The binder, a nanobody, covered a largely helical surface of the pyocin activator protein PrtN from Alteromonadales, where hydrophobic side chains lay among acidic and basic ones.

Target sequence: MEKSQLDELTNDIERELYSYIGPLLFGKHLYAALGFSSHDAFRQALSRKTIPVEIFTLPNRRGRFALSREVARWLASERLKPKRIKEEIQT

Starting nanobody: QLQLVESGGGLVQAGGSLRLSCTASGSTILMGWFRQGPGKEREFVAYIMTRSGNTYYADSVKGRFTISRDNAKNTLYLQMNSLKSEDTAVYYCAALAVSPEVLPEVWGKGTRVTVSS

Structure prediction before any mutation:
């Protein structure tokens, strides 16, 4: 049941990402979709290997990429998990 | 910048009903409700996709809670029936914004629901 709900939510989020952005996320769209407030925050997470989806490069293209489906899966998974609100202790 | 404003919280006896509202100031791709009870982690309650209307519920609220949306008013609702003491929590409205340039998760400040025995 929960796995089926996760799959359905993933498909719904992916459909929205395709509609508004496209099949690949990069630049501002990538780091914003992953919840980073800046490119520098994203680069720090990339360097520390704390990014929860596969990040890759493409031949003859600058920058870092992720598949919208993989980001959608992560977004769906995070929405169904319990977690503390304002846990960034909150500045 | 997307803003969310919750309302409708209050004190209610077990077995009773309450309807929460959340008005969004802009476009969203999905909206939903989370809650955090005393001493507990925040947990998912329900989501609704803005365009398709597909809904998702936590097992603990299925059959008792109904999420819905009024597109004309850009307002999200949570109808809570058959309330139990364990439903006592601060309820937060959340959304993913529609902007193609930014997809931030946005949260309201919350509205308190207390269910008394």

Structures and outcomes were not measured: each replacement was judged from a computational prediction of the interface. Numbering ran sequentially along each chain, without an antibody scheme. Below, replaced residues are always the binder's and their contact partners the target's.

The first design had leucine in place of Arg51 and isoleucine in place of both Val98 and Leu103. Arg51 had formed a salt bridge with Glu16 and a hydrogen bond to Ser19, Val98 had rested on Tyr20, and Leu103 had grazed the patch around Leu17. It came out behind in the prediction, with no reliable pose. Losing the salt bridge may have contributed.

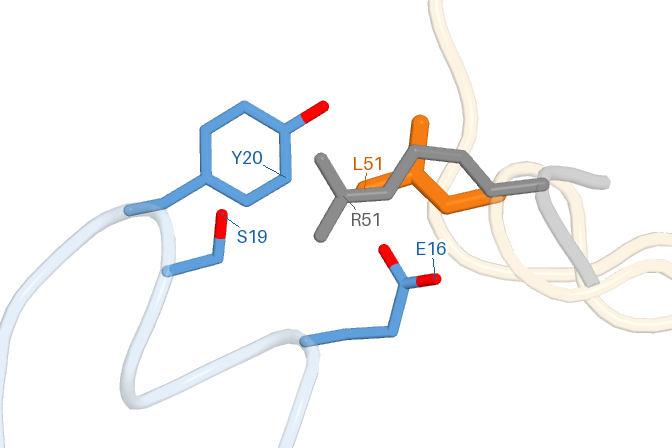
Leucine (orange) in place of Arg51 (gray), with target Glu16, Ser19 and Tyr20 (blue). The close-ups each come from a single predicted structure, whose polar contacts are dashed; only those that persist from model to model count as bonds in the text.

Leucine went in place of Tyr47, which had lain against Arg79 and hydrogen-bonded to it. This was predicted to be advantageous and became the baseline. Leu47 only brushed Leu9 and Leu80, while binder Phe44 gained contact with target Met1. These contacts did not clearly explain the gain.

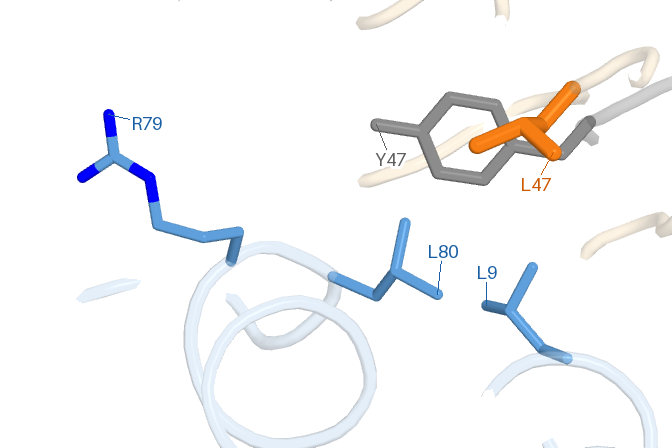
Leucine in place of Tyr47, with target Leu9, Arg79 and Leu80.

Next came tryptophan in place of Tyr56 and phenylalanine in place of Pro104. Tyr56 had touched Met1, Glu8 and Leu9, hydrogen-bonding to Asp12 and the Glu8 backbone; Pro104 had no steady partner. The pair was predicted to be damaging, and the pose was uncertain. Tryptophan lacks tyrosine's hydroxyl and perhaps could not keep those bonds.

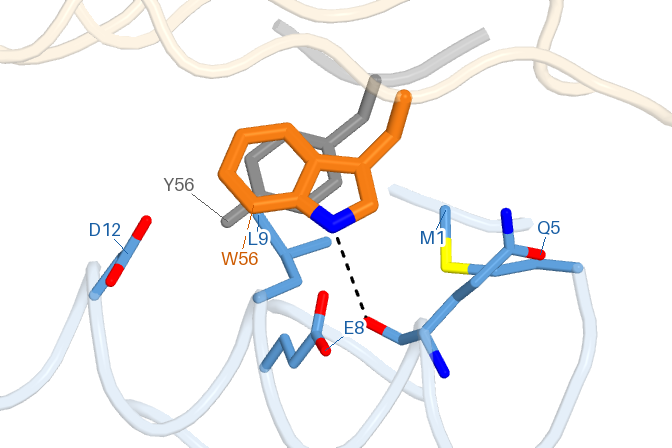
Tryptophan in place of Tyr56, with target Glu8, Leu9 and Asp12.

Another design put tyrosine in place of Arg51, methionine in place of Leu96 and arginine in place of Glu101. Arg51 had paired with Glu16, Leu96 had no consistent contact, and Glu101 had skimmed Ala32. It came out far behind in the prediction. No dependable pose emerged, and the loss could not be assigned to one replacement.

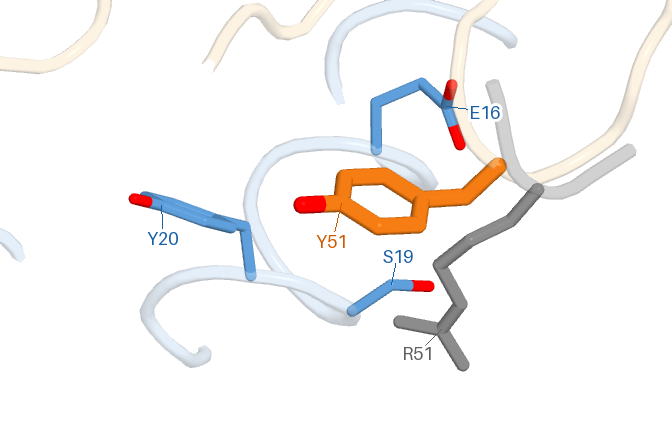
Tyrosine in place of Arg51, with target Glu16, Ser19 and Tyr20.

Alanine in place of both Arg51 and Val98, with threonine in place of Tyr56, changed the partners of Glu16, Tyr20 and Asp12, respectively. This was predicted to be very damaging, and the binder could not be placed reliably. Shortening all three side chains probably removed too much contact surface.

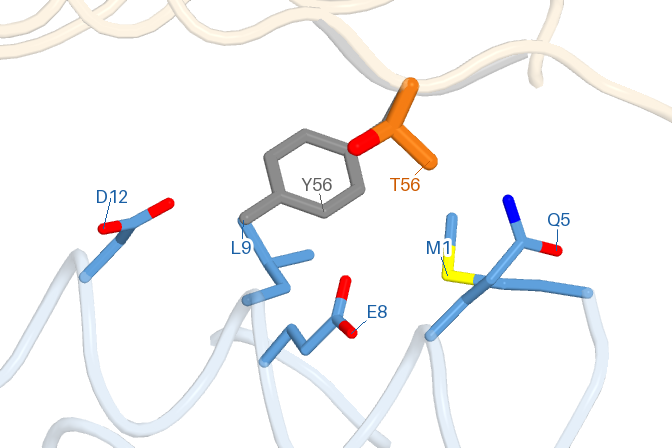
Threonine in place of Tyr56, laid onto the earlier pose, with target Glu8, Leu9 and Asp12.

Phenylalanine in place of Arg51, the partner of Glu16 and Ser19, accompanied glutamate in place of Pro100, which had brushed His29. The design fell far behind in the prediction and had no settled pose. A phenyl ring offers neither charge nor hydrogen bonding, a likely part of the cost.

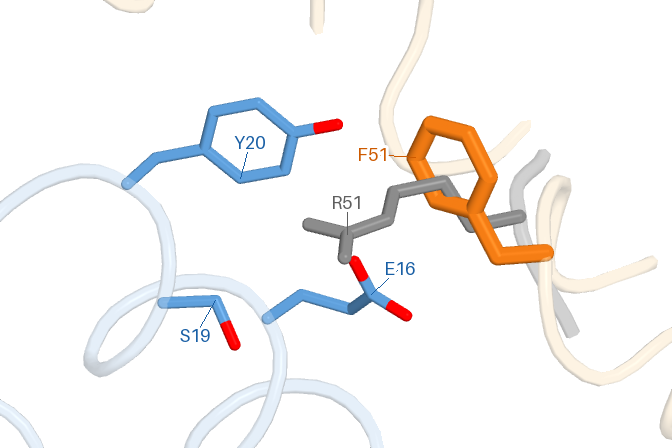
Phenylalanine in place of Arg51, with target Glu16, Ser19 and Tyr20.

Arginine went in place of both Ser52 and Ser99, and alanine in place of Pro100. Ser52 had lightly touched Asp12, Pro100 had grazed His29, and Ser99 had no regular partner. The set was predicted to be damaging. Binder Phe34 gained contact with target Leu80, but Arg99 and Ala100 found no steady partners, and Arg52 lay against Arg15, suggesting charge repulsion.

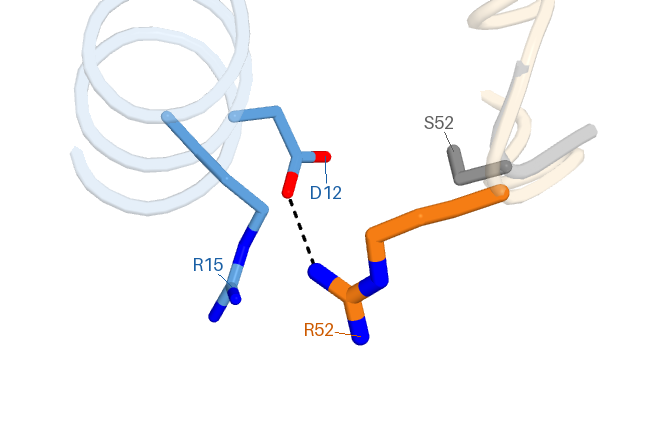
Arginine in place of Ser52, with target Asp12 and Arg15.

Tryptophan in place of Tyr56 returned, with lysine in place of Ser99 and aspartate in place of Glu105. Tyr56 had bonded to Glu8 and Asp12, Ser99 had been free, and Glu105 had formed a salt bridge with Arg79. The design came out far behind in the prediction, its pose unresolved. Disrupting the tyrosine's bonds was again a possible cause.

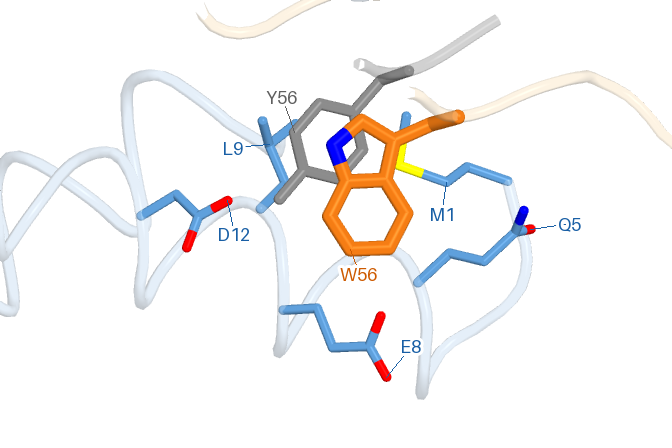
Tryptophan in place of Tyr56, with target Glu8, Leu9 and Asp12.

Isoleucine in place of Leu30, which had leaned on Ile13, was combined with asparagine in place of Arg51, the partner of Glu16. This was predicted to be severely damaging and gave no trustworthy pose. Short, neutral asparagine cannot form a salt bridge, though altered branching at position 30 may also have mattered.

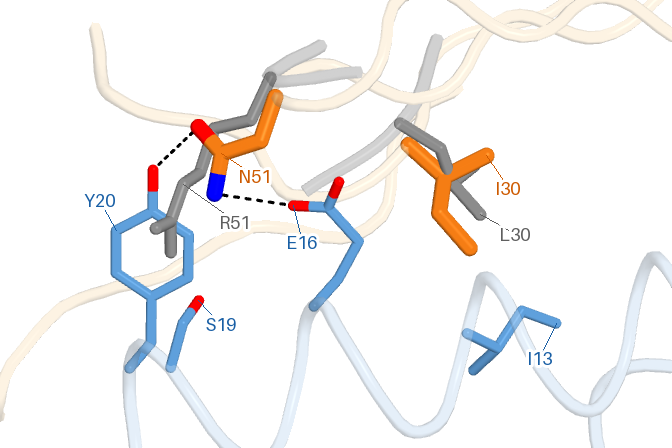
Asparagine in place of Arg51 and isoleucine in place of Leu30, with target Ile13 and Glu16.

Lysine in place of Arg51, opposite Glu16 and Ser19, came with isoleucine in place of the unengaged Leu96. The pair came out behind in the prediction, without a clear pose. Positive charge alone may not have matched arginine's forked hydrogen-bonding group.

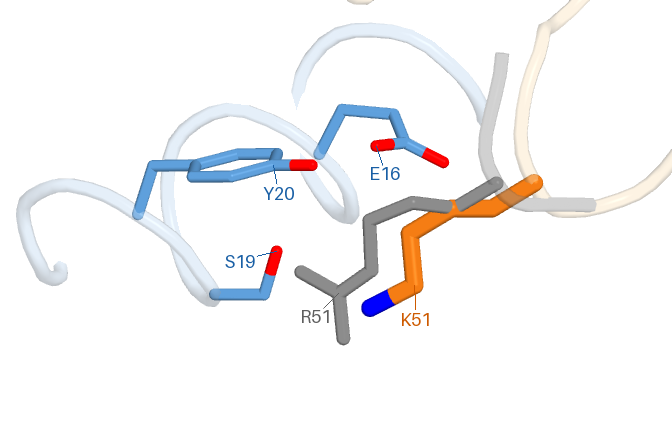
Lysine in place of Arg51, with target Glu16, Ser19 and Tyr20.

The next design had histidine in place of Asn54, alanine in place of Val102 and phenylalanine in place of Glu105. Asn54 had hydrogen-bonded to Asp12, Val102 had grazed Ala32, and Glu105 had paired with Arg79. It came out ahead in the prediction, and all three joined Leu47 in the baseline. His54 kept the Asp12 bond, Ala102 stayed peripheral, and Phe105 lay against Arg79 and Leu80. Binder Leu103 settled onto target Leu17 and His29, and the binder's Ser99 backbone bonded to His29. Added nonpolar packing may have outweighed the lost salt bridge, but no single replacement could be credited.

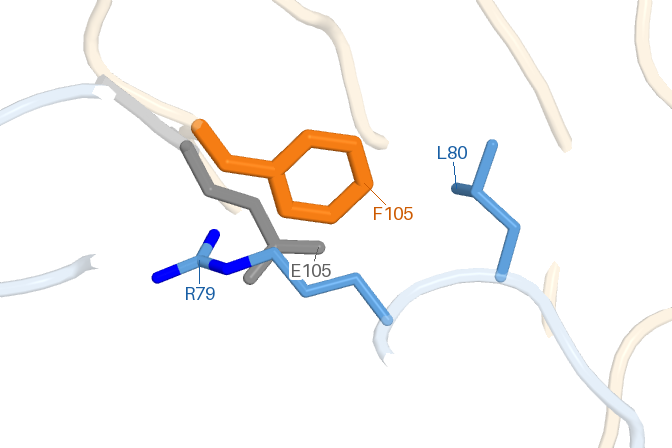
Phenylalanine in place of Glu105, with target Arg79 and Leu80.

Phenylalanine then went in place of Ala102, which had skimmed His29 and Ala32, and glycine in place of Leu103, which had nestled among Leu17, Leu25, His29 and Ala33, bonding backbone to backbone with Ala33. This was predicted to be damaging. Phe102 reached Leu17 and Ile21, but Gly103 only brushed Ala32, and binder Ser99 lost its His29 bond. The ring apparently did not compensate for the missing leucine.

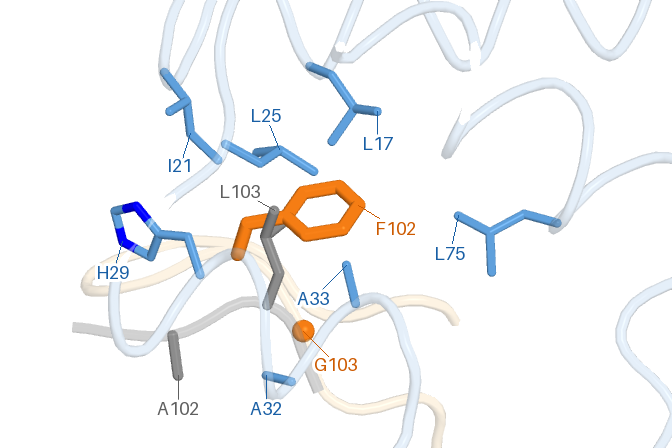
Glycine in place of Leu103 and phenylalanine in place of Ala102, with target Leu17, Ile21, His29 and Ala33.

Tyrosine in place of Leu47, asparagine in place of His54 and aspartate in place of Glu101 followed. The old residues had, respectively, touched Leu80, bonded to Asp12 and formed a salt bridge with Lys28. The design came out behind in the prediction. Tyr47 bonded to the Leu80 backbone, Asn54 kept the Asp12 bond with less packing, and Asp101 scarcely reached Lys28. Restoring tyrosine plausibly contributed, given the earlier preference for leucine.

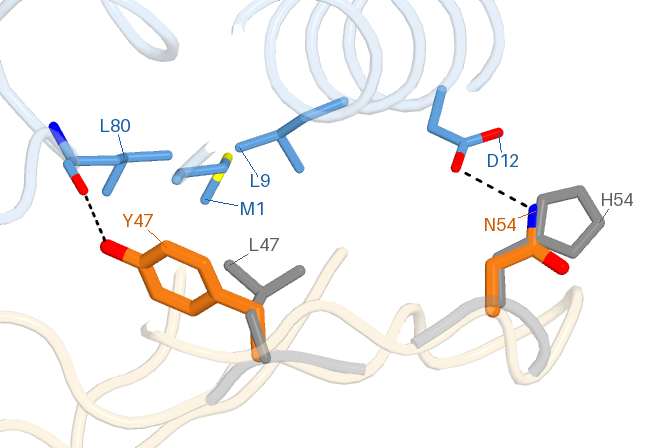
Tyrosine in place of Leu47 and asparagine in place of His54, with target Asp12 and Leu80.

Tyrosine in place of Leu47, beside Leu80, and asparagine in place of His54, beside Asp12, were also tried with phenylalanine in place of Met49, which had contacted Asp12 and Ile13. This was predicted to be highly damaging, leaving the pose undetermined. A rigid ring may have fitted poorly where flexible methionine had been.

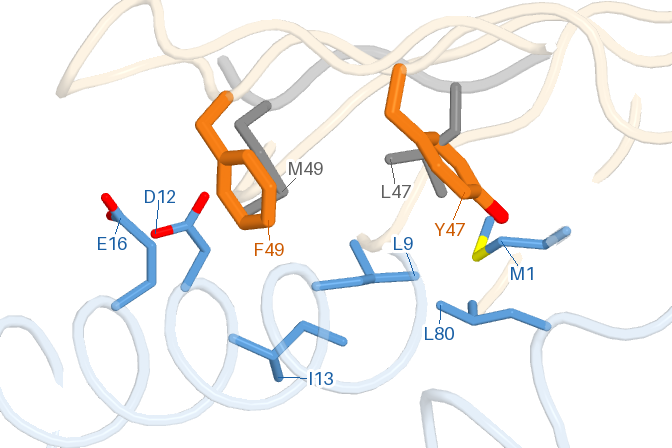
Phenylalanine in place of Met49 and tyrosine in place of Leu47, with target Asp12, Ile13 and Leu80.

Tyrosine in place of Arg51 was then tested alone; the arginine had engaged Glu16, Ser19 and Tyr20. It came out far behind in the prediction. Tyr51 made only glancing contact with Glu16, the most direct evidence that arginine's interactions mattered.

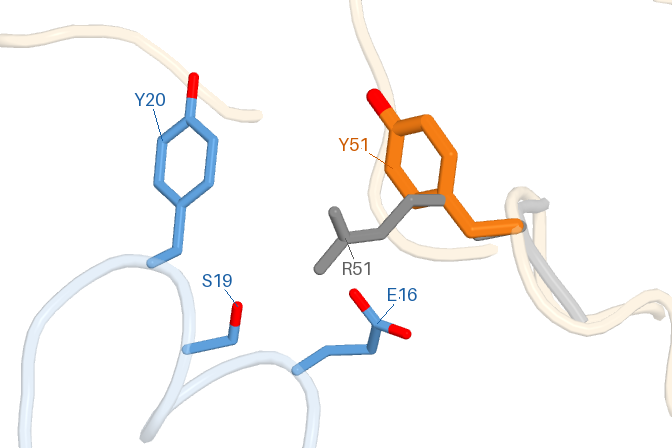
Tyrosine in place of Arg51, with target Glu16, Ser19 and Tyr20.

Tyrosine in place of Leu47 was paired with tryptophan in place of Phe105. Both old residues had touched Leu80, and Phe105 also Arg79. The pair was predicted to be very damaging. The pose shifted: Tyr47 bonded to Asp12 and the Glu8 backbone, and Trp105 to the Leu75 backbone. Despite other new contacts, binder Ile29 left Tyr20, Met49 left Ile13, and Tyr56 lost its Glu8 bond. The larger rings may have displaced the binder.

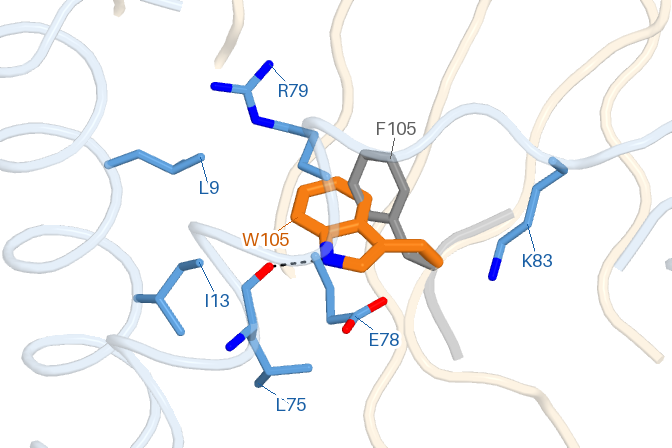
Tryptophan in place of Phe105, the old binder laid onto the new pose, with target Leu75 and Arg79.

Aspartate went in place of Glu101, the salt-bridge partner of Lys28, and glutamine in place of Pro104, which had grazed Ala32. This was predicted to be advantageous, and both entered the baseline. Asp101 only brushed Lys28 and His29, Gln104 rested on Ala32, and binder Leu96 gained contact with target Leu75. Removing proline may have let the loop fit more closely, although neither replacement was tested alone.

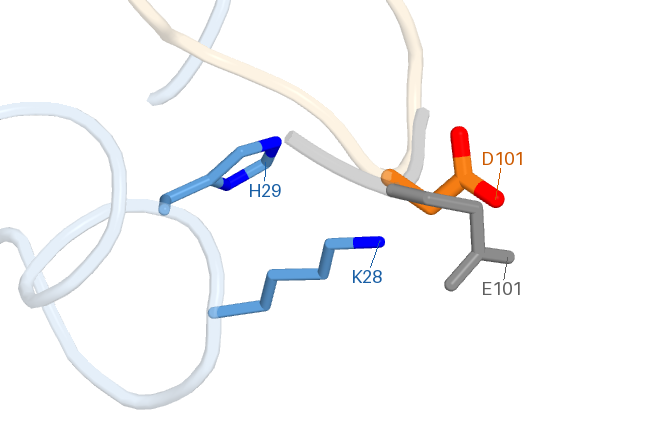
Aspartate in place of Glu101, with target Lys28 and His29.

Another design carried asparagine in place of Arg51, histidine in place of Leu96 and leucine in place of Pro100. Arg51 had engaged Glu16, Ser19 and Tyr20, Leu96 had touched Leu75, and the Pro100 backbone had bonded to His29. It came out behind in the prediction. Asn51 hydrogen-bonded to Glu16 and His96 to Arg79, but Leu100 lost the His29 bond, and binder Phe34 and Leu47 left target Leu80. The new bonds apparently did not repay the lost salt bridge and packing.

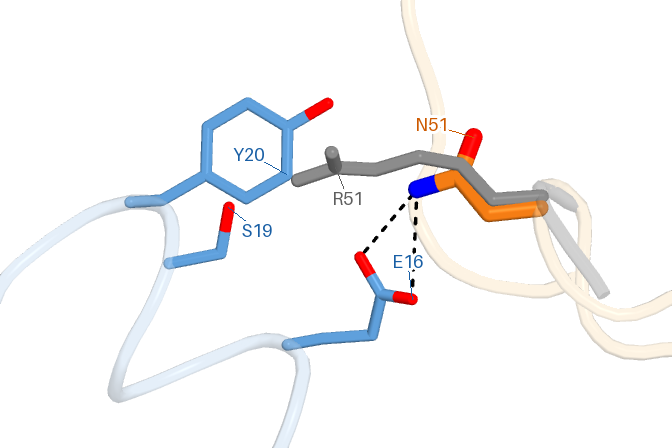
Asparagine in place of Arg51, with target Glu16, Ser19 and Tyr20.

The best design carried Leu47, His54, Asp101, Ala102, Gln104 and Phe105. It came out far ahead of the start in the prediction, with a confidently modelled interface.

Its sequence: QLQLVESGGGLVQAGGSLRLSCTASGSTILMGWFRQGPGKEREFVALIMTRSGHTYYADSVKGRFTISRDNAKNTLYLQMNSLKSEDTAVYYCAALAVSPDALQFVWGKGTRVTVSS

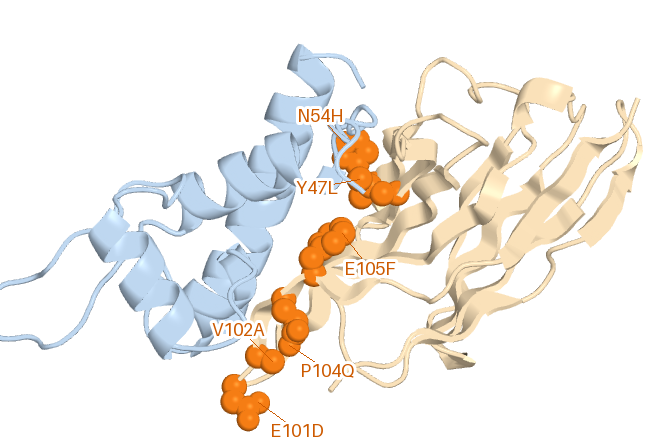
The final complex, with the target pale blue, the binder pale orange and the changed side chains as orange spheres.

Along the target's acidic helix, the predictions favored arginine at binder position 51 for Glu16 and Ser19, tyrosine at 56 for Glu8 and Asp12, and a hydrogen-bonding residue such as histidine at 54. On the hydrophobic patches, they favored leucine at 47 near Leu9 and Leu80, leucine at 103 near Leu17 and Leu25, and phenylalanine at 105 against Arg79 and Leu80. Salt bridges to target Lys28 and Arg79 appeared dispensable. They disfavored every tested replacement of Arg51, arginine at 52 beside target Arg15, glycine at 103, and bulkier aromatic residues at 47, 49, 56 and 105. Only the preferences at 47 and 51 rested on single replacements; the others were inferred from combinations.